# Exploring a minibinder interface with FliG

The target is a protein from Piscirickettsiaceae annotated as containing the C-terminal domain of FliG, a flagellar motor switch protein. The sequence used may represent just one domain.

Target sequence: MRGLVGSFSFSCCGIMHIGKRIACLWVKGCVMKVGIKKVHEDEWWVEAGCAIIRLNYFQVELLNIVLKQAVSLEEGGRYDLLKGFVQLSQKLKLLSDEDLQLLLRQIDDRDLGHLLRVLDDEVLKARILRNVGPLVAKQLKQDLEQDAPLDEEVVKRSIERIMRRAFELEGQGKIEFQTEVTEYI

The binder is a 68-residue miniprotein with three helices.

Starting design: QKSKLTAKKALEVAKQFEGSVLGGVVAILLLQIYRAQHAEEEEESEEEREAVEELEEFAMEEFLRAAQ

Co-folded model of the target and the binder:
Amino acid sequence: MRGLVGSFSFSCCGIMHIGKRIACLWVKGCVMKVGIKKVHEDEWWVEAGCAIIRLNYFQVELLNIVLKQAVSLEEGGRYDLLKGFVQLSQKLKLLSDEDLQLLLRQIDDRDLGHLLRVLDDEVLKARILRNVGPLVAKQLKQDLEQDAPLDEEVVKRSIERIMRRAFELEGQGKIEFQTEVTEYI
Amino acid sequence: QKSKLTAKKALEVAKQFEGSVLGGVVAILLLQIYRAQHAEEEEESEEEREAVEELEEFAMEEFLRAAQ
């Protein structure tokens, strides 16, 4: 049925004349009503107006981190997306050593190497190296000593593969991220 | 005390996701945060208004692209 823009009246409510007309649809009602709902174990829907975007659990977790980091930026600061991926990887600290070992056996050593290069948390790095086989740990330590250039896109993809595998195992009930202790004031 | 989110910062963050499924979602949500943080301010500078308009356009274009 026709709407504000005649050439797009038969489409979804989001089909608009460019520029201000599209922004008007979003600003004057539809944009301010954004819903997010979980429809399956690994599927969320983000709804705005007539449009739906489907996100997996990794994308939802990354989104949460990115929003928190963006609102915490200091004046003059620039957002660094790689830091968001690194922050998401900190969830590995919530795994028991047994569960971490189960995960790490299923991760490509090259992906582990990329993660280790960008982790700032020395305790987590040590936990990872302690929970792989001794030959793998030796190779990873040797790789970390090399002064190779960092490719941020490759690292982000490696972190995504690691964390998606972890979330898959959690969904299957094979590992569990332990809850952090609540602090009181 | 932390500074409020500016529209230019929100746009810079959202653009790092350009072409991905998250770009439009990030843009829409940061725009909502921006407006909530600035709800009691009397007026925006012209530069911030222009950035808001650019963020709105980016959000719409990216969200519709990803919503296929």
């Amino acid at each position: 049925m026709r709407g504000l823009v005649g050439s797009f009246s038969f489409s979804c409510c989001g089909i608009m004349h460019i520029g201000k007309r599209i922004a008007c649809l979003w600003v004057k009602g539809c944009v301010m009503k954004v819903g997010i709902k979980k429809v399956h174990e690994d599927e969320w829907w983000v709804e705005a107006g007539c449009a739906i975007i489907r996100l997996n659990y990794f994308q939802v977790e990354l989104l949460n981190i990115v929003l928190k980091q963006a609102v915490s930026l200091e004046e003059g600061g620039r957002y660094d997306l790689l830091k968001g991926f690194v922050q998401l990887s900190q969830k590995l600290k919530l795994l028991s050593d047994e569960d971490l070992q189960l995960l790490l056996r299923q991760i490509d050593d090259r992906d582990l190497g990329h993660l280790l290069r960008v982790l700032d948390d020395e305790v987590l790095k040590a936990r990872i190296l302690r929970n792989v086989g001794p030959l793998v740990a030796k190779q990873l330590k040797q790789d970390l000593e090399q002064d190779a250039p960092l490719d941020e896109e490759v690292v982000k993809r490696s972190i995504e593969r690691i964390m998606r595998r972890a979330f898959e195992l959690e969904g299957q009930g094979k590992i569990e991220f332990q809850t952090e202790v609540t602090e009181y004031i | 005390q932390k500074s409020k989110l500016t529209a230019k910062k929100a746009l810079e963050v959202a653009k790092q996701f350009e072409g991905s499924v998250l770009g439009g979602v990030v843009a829409i949500l940061l725009l909502q945060i921006y407006r909530a943080q600035h709800a009691e301010e009397e007026e925006e500078s012209e530069e911030e208004r222009e950035a808001v308009e650019e963020l709105e356009e980016f959000a719409m274009e990216e969200f519709l692209r990803a919503a296929q």

The site combines a strand surface, including target V46 and I53, with a helical face, including L63, V66, L67 and A70. Loops carrying W26, V34, E75 and Y79 border it.

All structures and binding effects here are computed rather than measured, and may be mistaken. Each trial mutates the baseline, meaning the best design so far.

## Trial 1: V26I + L29F

In binder helix 2, V26 grazes target L63 and L67, while L29 rests against them. With V26I + L29F introduced, predicted affinity rises, and this design becomes the baseline.

I26 adds a light touch on target V66, and F29 extends to target V34 and I36. The larger ring probably fills hydrophobic space between the target's helix and strands, although either mutation could contribute.

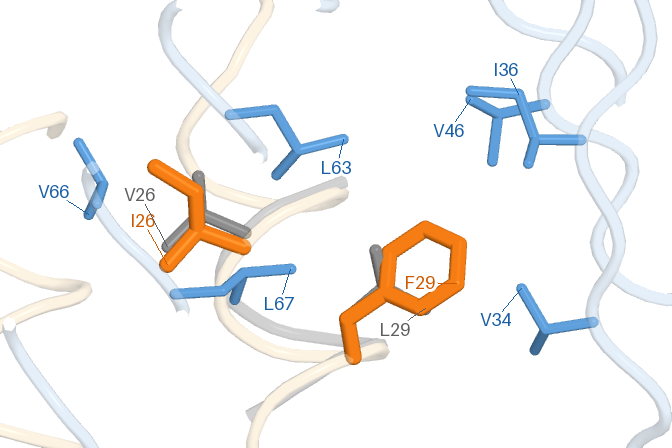
L29F and V26I near target V34, I36, L63 and L67, with old side chains gray, new ones orange and target residues blue. The close-ups each come from a single predicted structure, whose polar contacts are dashed; some don't hold up in repeat predictions, and the text doesn't count them.

## Trial 2: M60I + A67E

In binder helix 3, M60 lies against target W26 and A67 brushes target I52. The computed effect on binding is flat, so the baseline stays.

Neither replacement keeps a lasting hold on the target, suggesting that these two contacts contribute little.

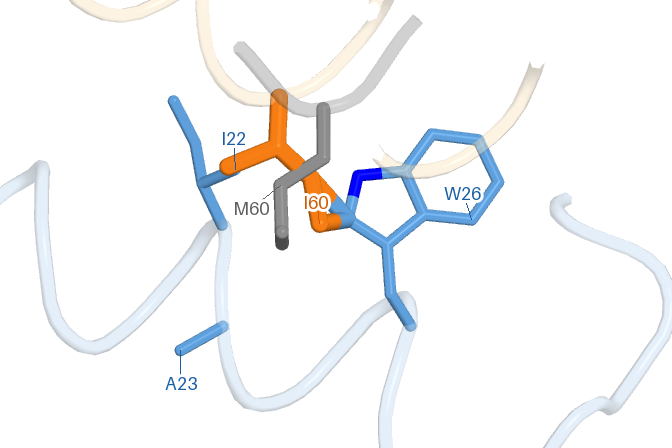
M60I beside target I22, A23 and W26.

## Trial 3: I33P + E53A

Binder I33, in helix 2, contacts target V71, and binder E53, in helix 3, forms a salt bridge with target K28. The prediction flags a large drop in affinity, and the pair is discarded.

Both interactions disappear. Proline lacks the backbone NH needed for helical hydrogen bonding, so it may distort helix 2 as well as removing a hydrophobic contact.

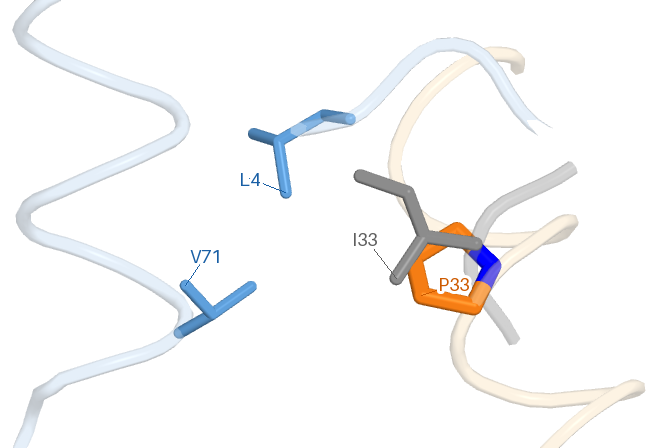
I33P with target L4 and V71.

## Trial 4: S3R + I28L

Binder S3, in the N-terminal loop, skims target V71, while I28 in helix 2 meets target W26, M32 and V34. The predicted verdict is a gain, and both mutations join the baseline.

R3 forms a salt bridge with target E75, and L28 keeps the same partners. The binder also repositions: its V21 reaches target I53 and its I26 settles against target V66, while helix 3 gives up some contacts. Charge pairing or the adjusted fit could explain the gain.

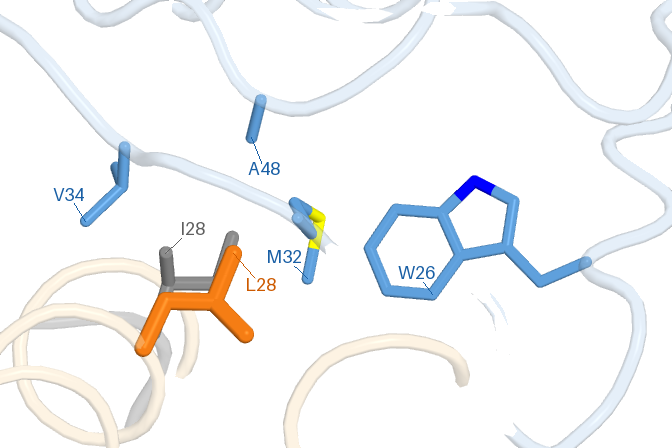
I28L among target W26, M32, V34 and A48.

## Trial 5: L22H + L64G

Binder L22, in helix 2, nestles against target L55, Q59 and L62, and L64 in helix 3 just reaches target I22 and A23. With these mutations, modelled binding weakens sharply, so the baseline is kept.

H22 hydrogen-bonds to the backbone of target Q59 but leaves both leucines, and G64 loses touch. The polar ring probably cannot replace leucine's hydrophobic packing, and glycine may also loosen helix 3.

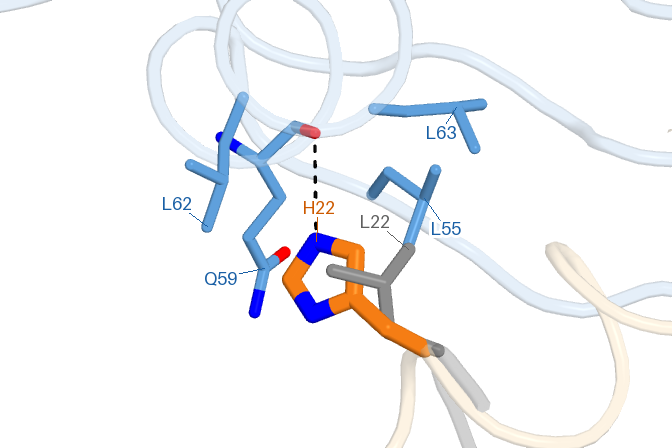
L22H near target L55, Q59, L62 and L63.

## Trial 6: F29L + A67L

Binder F29 spans target V34, G35, I36, V46, L63 and L67, whereas binder A67 has no persistent partner. What this pair produces is much weaker predicted binding, and it is dropped.

L29 no longer reaches target G35, I36 or V46, while the binder's new L67 finds target M16. Together with trial 1, this suggests that phenylalanine's reach matters, though neither trial isolates it.

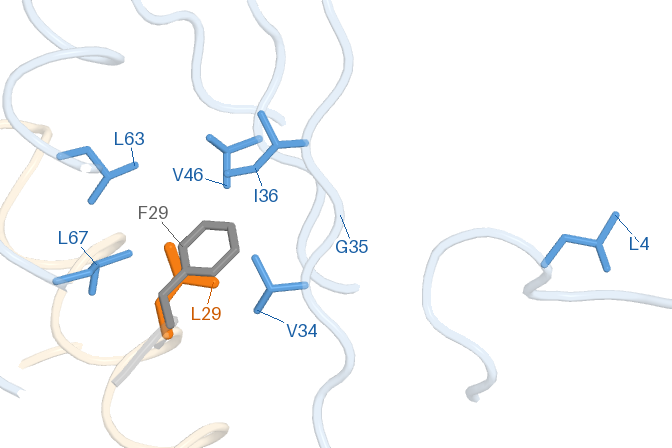
F29L amid target V34, G35, I36, V46, L63 and L67.

## Trial 7: E12S + V21W

Binder E12, in helix 1, forms a salt bridge with target R78, and V21 in helix 2 touches target I53. With both replaced, predicted affinity falls, and the baseline stands.

S12 loses the bridge, and W21 lies against target L55, Q59 and L62. The binder moves, pulling its V13 off target A70 and Y79. Accommodating the bulky indole may cost more than its new contacts return.

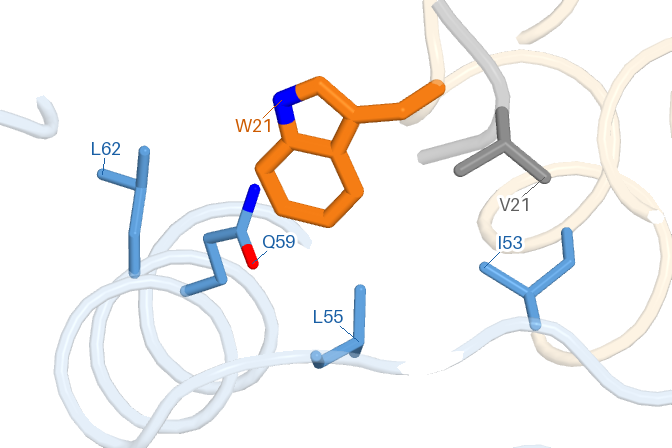
V21W beside target I53, L55, Q59 and L62.

## Trial 8: E12Q + L22A

These mutations again alter the binder's bridge to target R78 and its contact with target L55, Q59 and L62. The computed outcome is strongly negative for binding, so neither is kept.

Neutral Q12 only grazes target G77 and R78, A22 falls out of contact, and the binder changes position. As in trial 5, uncovering the target's leucines is a plausible cause, though the lost charge pair may add to it.

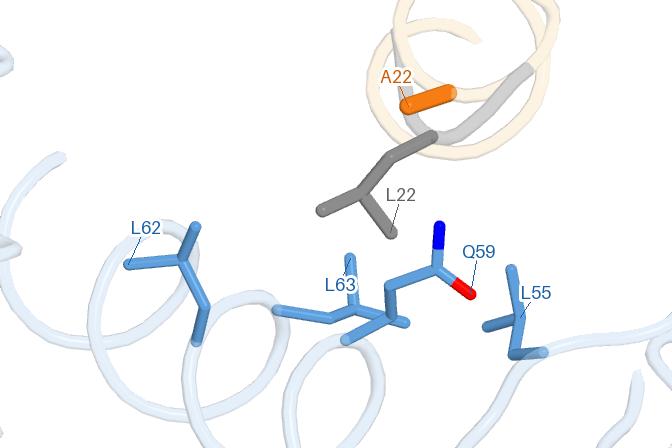
L22A near target L55, Q59, L62 and L63.

## Trial 9: L30I + L64Q

Binder L30, in helix 2, sits against target L67 and A70, while binder L64 lightly meets target I22 and A23. Predicted affinity is down, leaving the baseline in place.

I30 keeps target L67 but loses A70, and Q64 makes no lasting contact. Isoleucine branches closer to the backbone than leucine, which may suit this helical face less well despite their equal size.

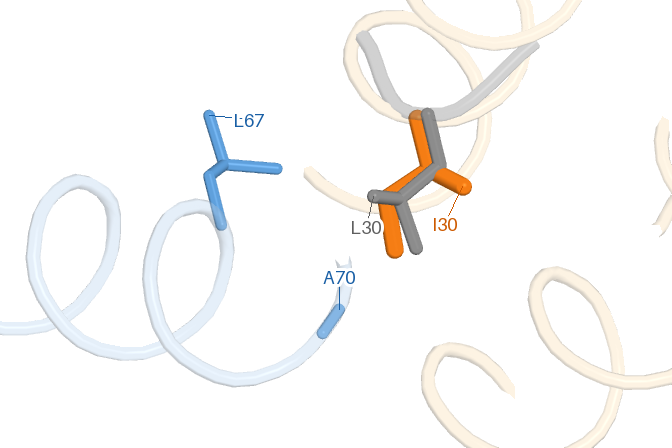
L30I facing target L67 and A70.

## Trial 10: F17L + V25Q

Binder F17, in helix 1, contacts target V66 and L81, and V25 in helix 2 sits among target V46, I53 and L63. The predicted verdict is a heavy loss, and the pair is set aside.

The binder cannot be placed reliably, so its new contacts are unknown. Burying glutamine's polar amide among hydrophobic residues is probably costly, and leucine may underfill the space phenylalanine leaves.

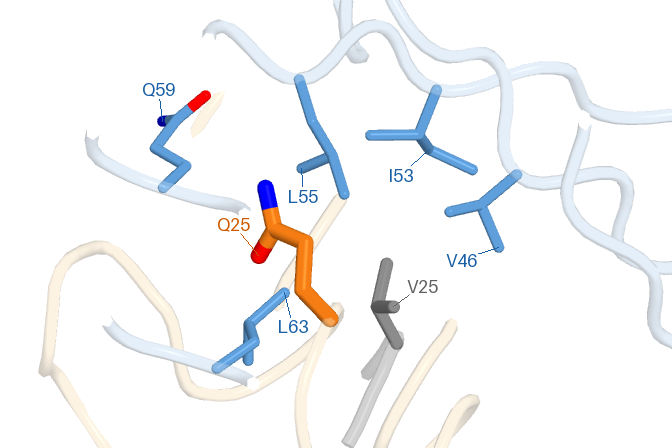
V25Q among target V46, I53, L55, Q59 and L63.

## Trial 11: R3D + E53I

Binder R3 and E53 form salt bridges with target E75 and K28, respectively. When both are mutated, binding is expected to stay about the same, and the baseline is retained.

D3 hydrogen-bonds to the backbone of target E75 despite their like charges, and binder I53 loses contact. Both bridges seem dispensable, perhaps because water competes for exposed charges. That points toward proline in trial 3, and cautions against crediting arginine alone in trial 4.

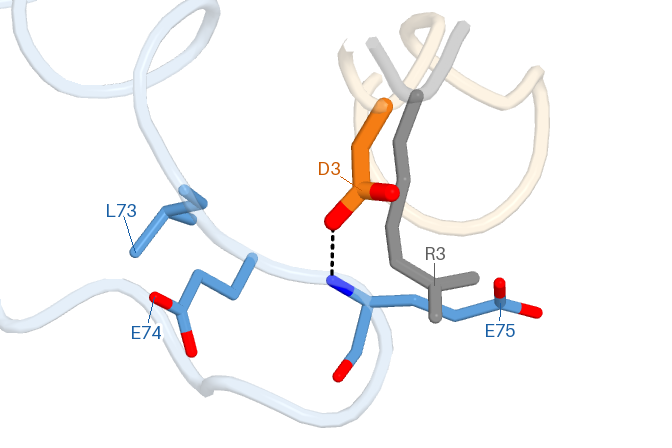
R3D beside target L73, E74 and E75.

## Trial 12: V13I + L30I

Binder V13, in helix 1, touches target A70 and Y79, and binder L30 shares A70 while also meeting target L67. The result is far weaker predicted binding, so both are discarded.

I13 loses target Y79, and I30 retains only a glancing contact with target L67. The binder is displaced, and its K9 loses a hydrogen bond to the backbone of target G77. The fit around target A70 seems sensitive to small changes in shape.

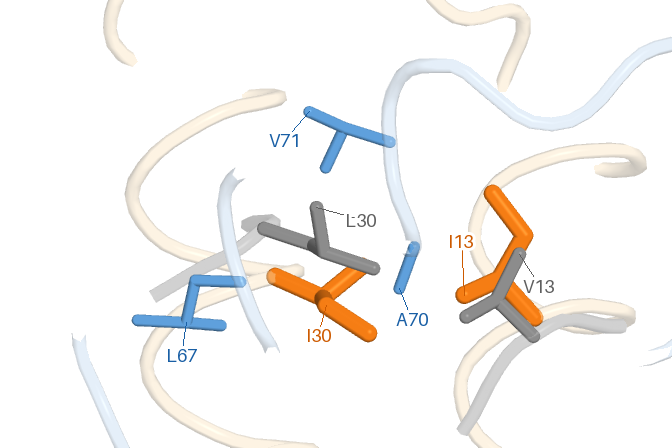
V13I and L30I near target L67, A70 and V71, with the old binder laid onto the new pose.

## Trial 13: F17D + F63M

Binder F17 covers target V66 and L81, while F63 in helix 3 meets target W26 and I53. With these mutations introduced, predicted affinity falls steeply, and the baseline holds.

D17 keeps only target L81, and M63 only target I53. A charge beside hydrophobic side chains is likely unfavorable, but the loss of either aromatic ring could matter.

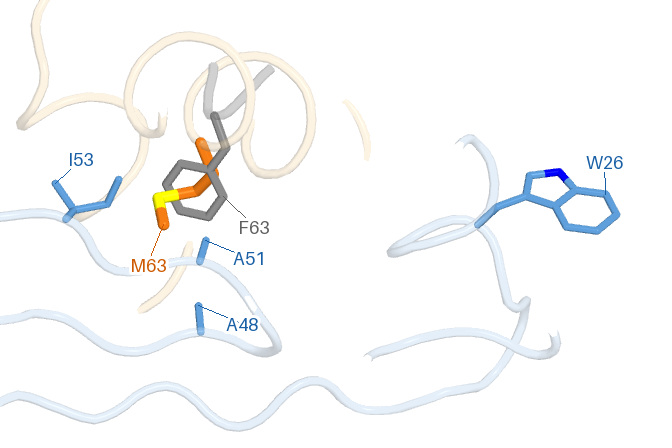
F63M near target W26, A48, A51 and I53.

## Trial 14: F29V + L30W

Binder F29 reaches from the target's strands to its helix, and neighboring L30 contacts target L67 and A70. Computed against the baseline, binding is much worse, and neither mutation is adopted.

No dependable bound arrangement emerges. Valine may leave a cavity while tryptophan crowds the target's helix, so moving bulk one position along is unlikely to preserve the fit.

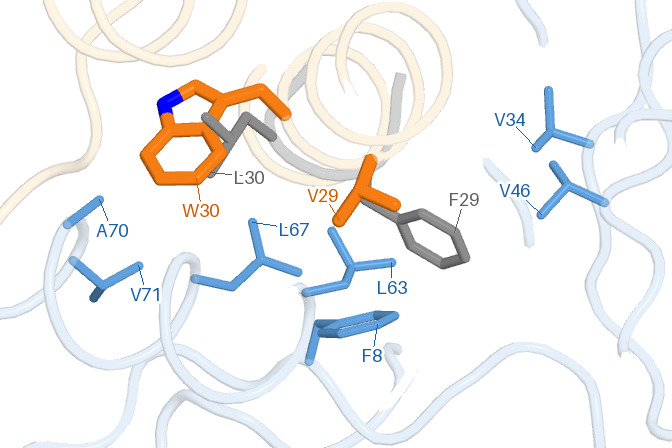
F29V and L30W with target V34, V46, L63, L67, A70 and V71.

## Trial 15: F17T + L30Y

Binder F17 and L30 cover adjoining patches, target V66 and L81 for the former and L67 and A70 for the latter. Predicted affinity is sharply down, and the baseline remains.

The binder's placement is again uncertain. Threonine is probably too small and polar for its patch, and tyrosine may be too large.

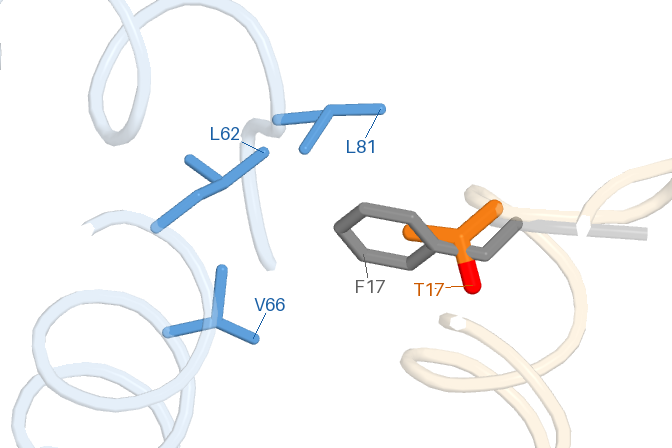
F17T near target L62, V66 and L81, with the variant laid onto the earlier design's pose.

## Trial 16: L28F + E53L

Binder L28 contacts target W26, M32 and V34, and binder E53 pairs with target K28. The predicted verdict is neutral, so the baseline is unchanged.

F28 trades target W26 for A48, and L53 only brushes target K28. As the binder resettles, its F63 gains strand contacts while its V21 and F29 lose some. These exchanges may roughly cancel.

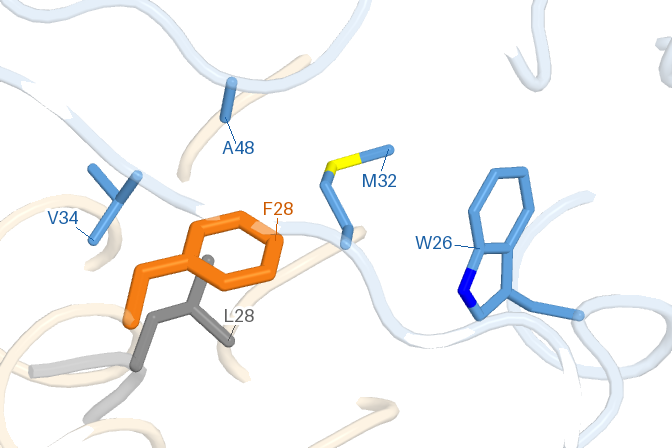
L28F among target W26, M32, V34 and A48.

## What this target wants from a binder

The best design comes from trial 4 and carries S3R + V26I + I28L + L29F. It is predicted to bind better than the starting design, with a confidently modelled interface.

Final sequence: QKRKLTAKKALEVAKQFEGSVLGGVIALFLLQIYRAQHAEEEEESEEEREAVEELEEFAMEEFLRAAQ

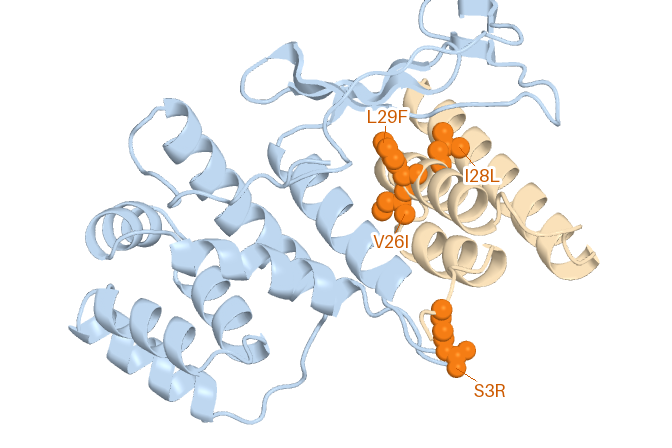
The final complex, with the target pale blue, the binder pale orange and side chains that differ from the start as orange spheres.

Because every trial pairs two mutations, preferences at single positions remain inferences. The predictions favor a closely fitted hydrophobic face on binder helix 2: phenylalanine at 29 spanning the target's strands and helix, leucine at 22 against target L55 and L62, and leucine at 30 against target L67 and A70. Compact aliphatic residues at binder positions 21, 25, 26 and 33 complete it, while 28 appears to accept leucine or phenylalanine.

On binder helix 1, the predictions favor V13 against target A70 and Y79, and F17 over target V66 and L81. Binder K9 and Q16 hydrogen-bond to the backbone of the nearby target loop. Binder E12 may be worth keeping opposite target R78, whereas positions 3, 53, 60 and 67 look more forgiving.

The predictions disfavor polar or smaller side chains at binder positions 17, 22 and 25, smaller ones at 29, extra bulk at 13, 21 and 30, isoleucine at 30, and proline or glycine within the helices.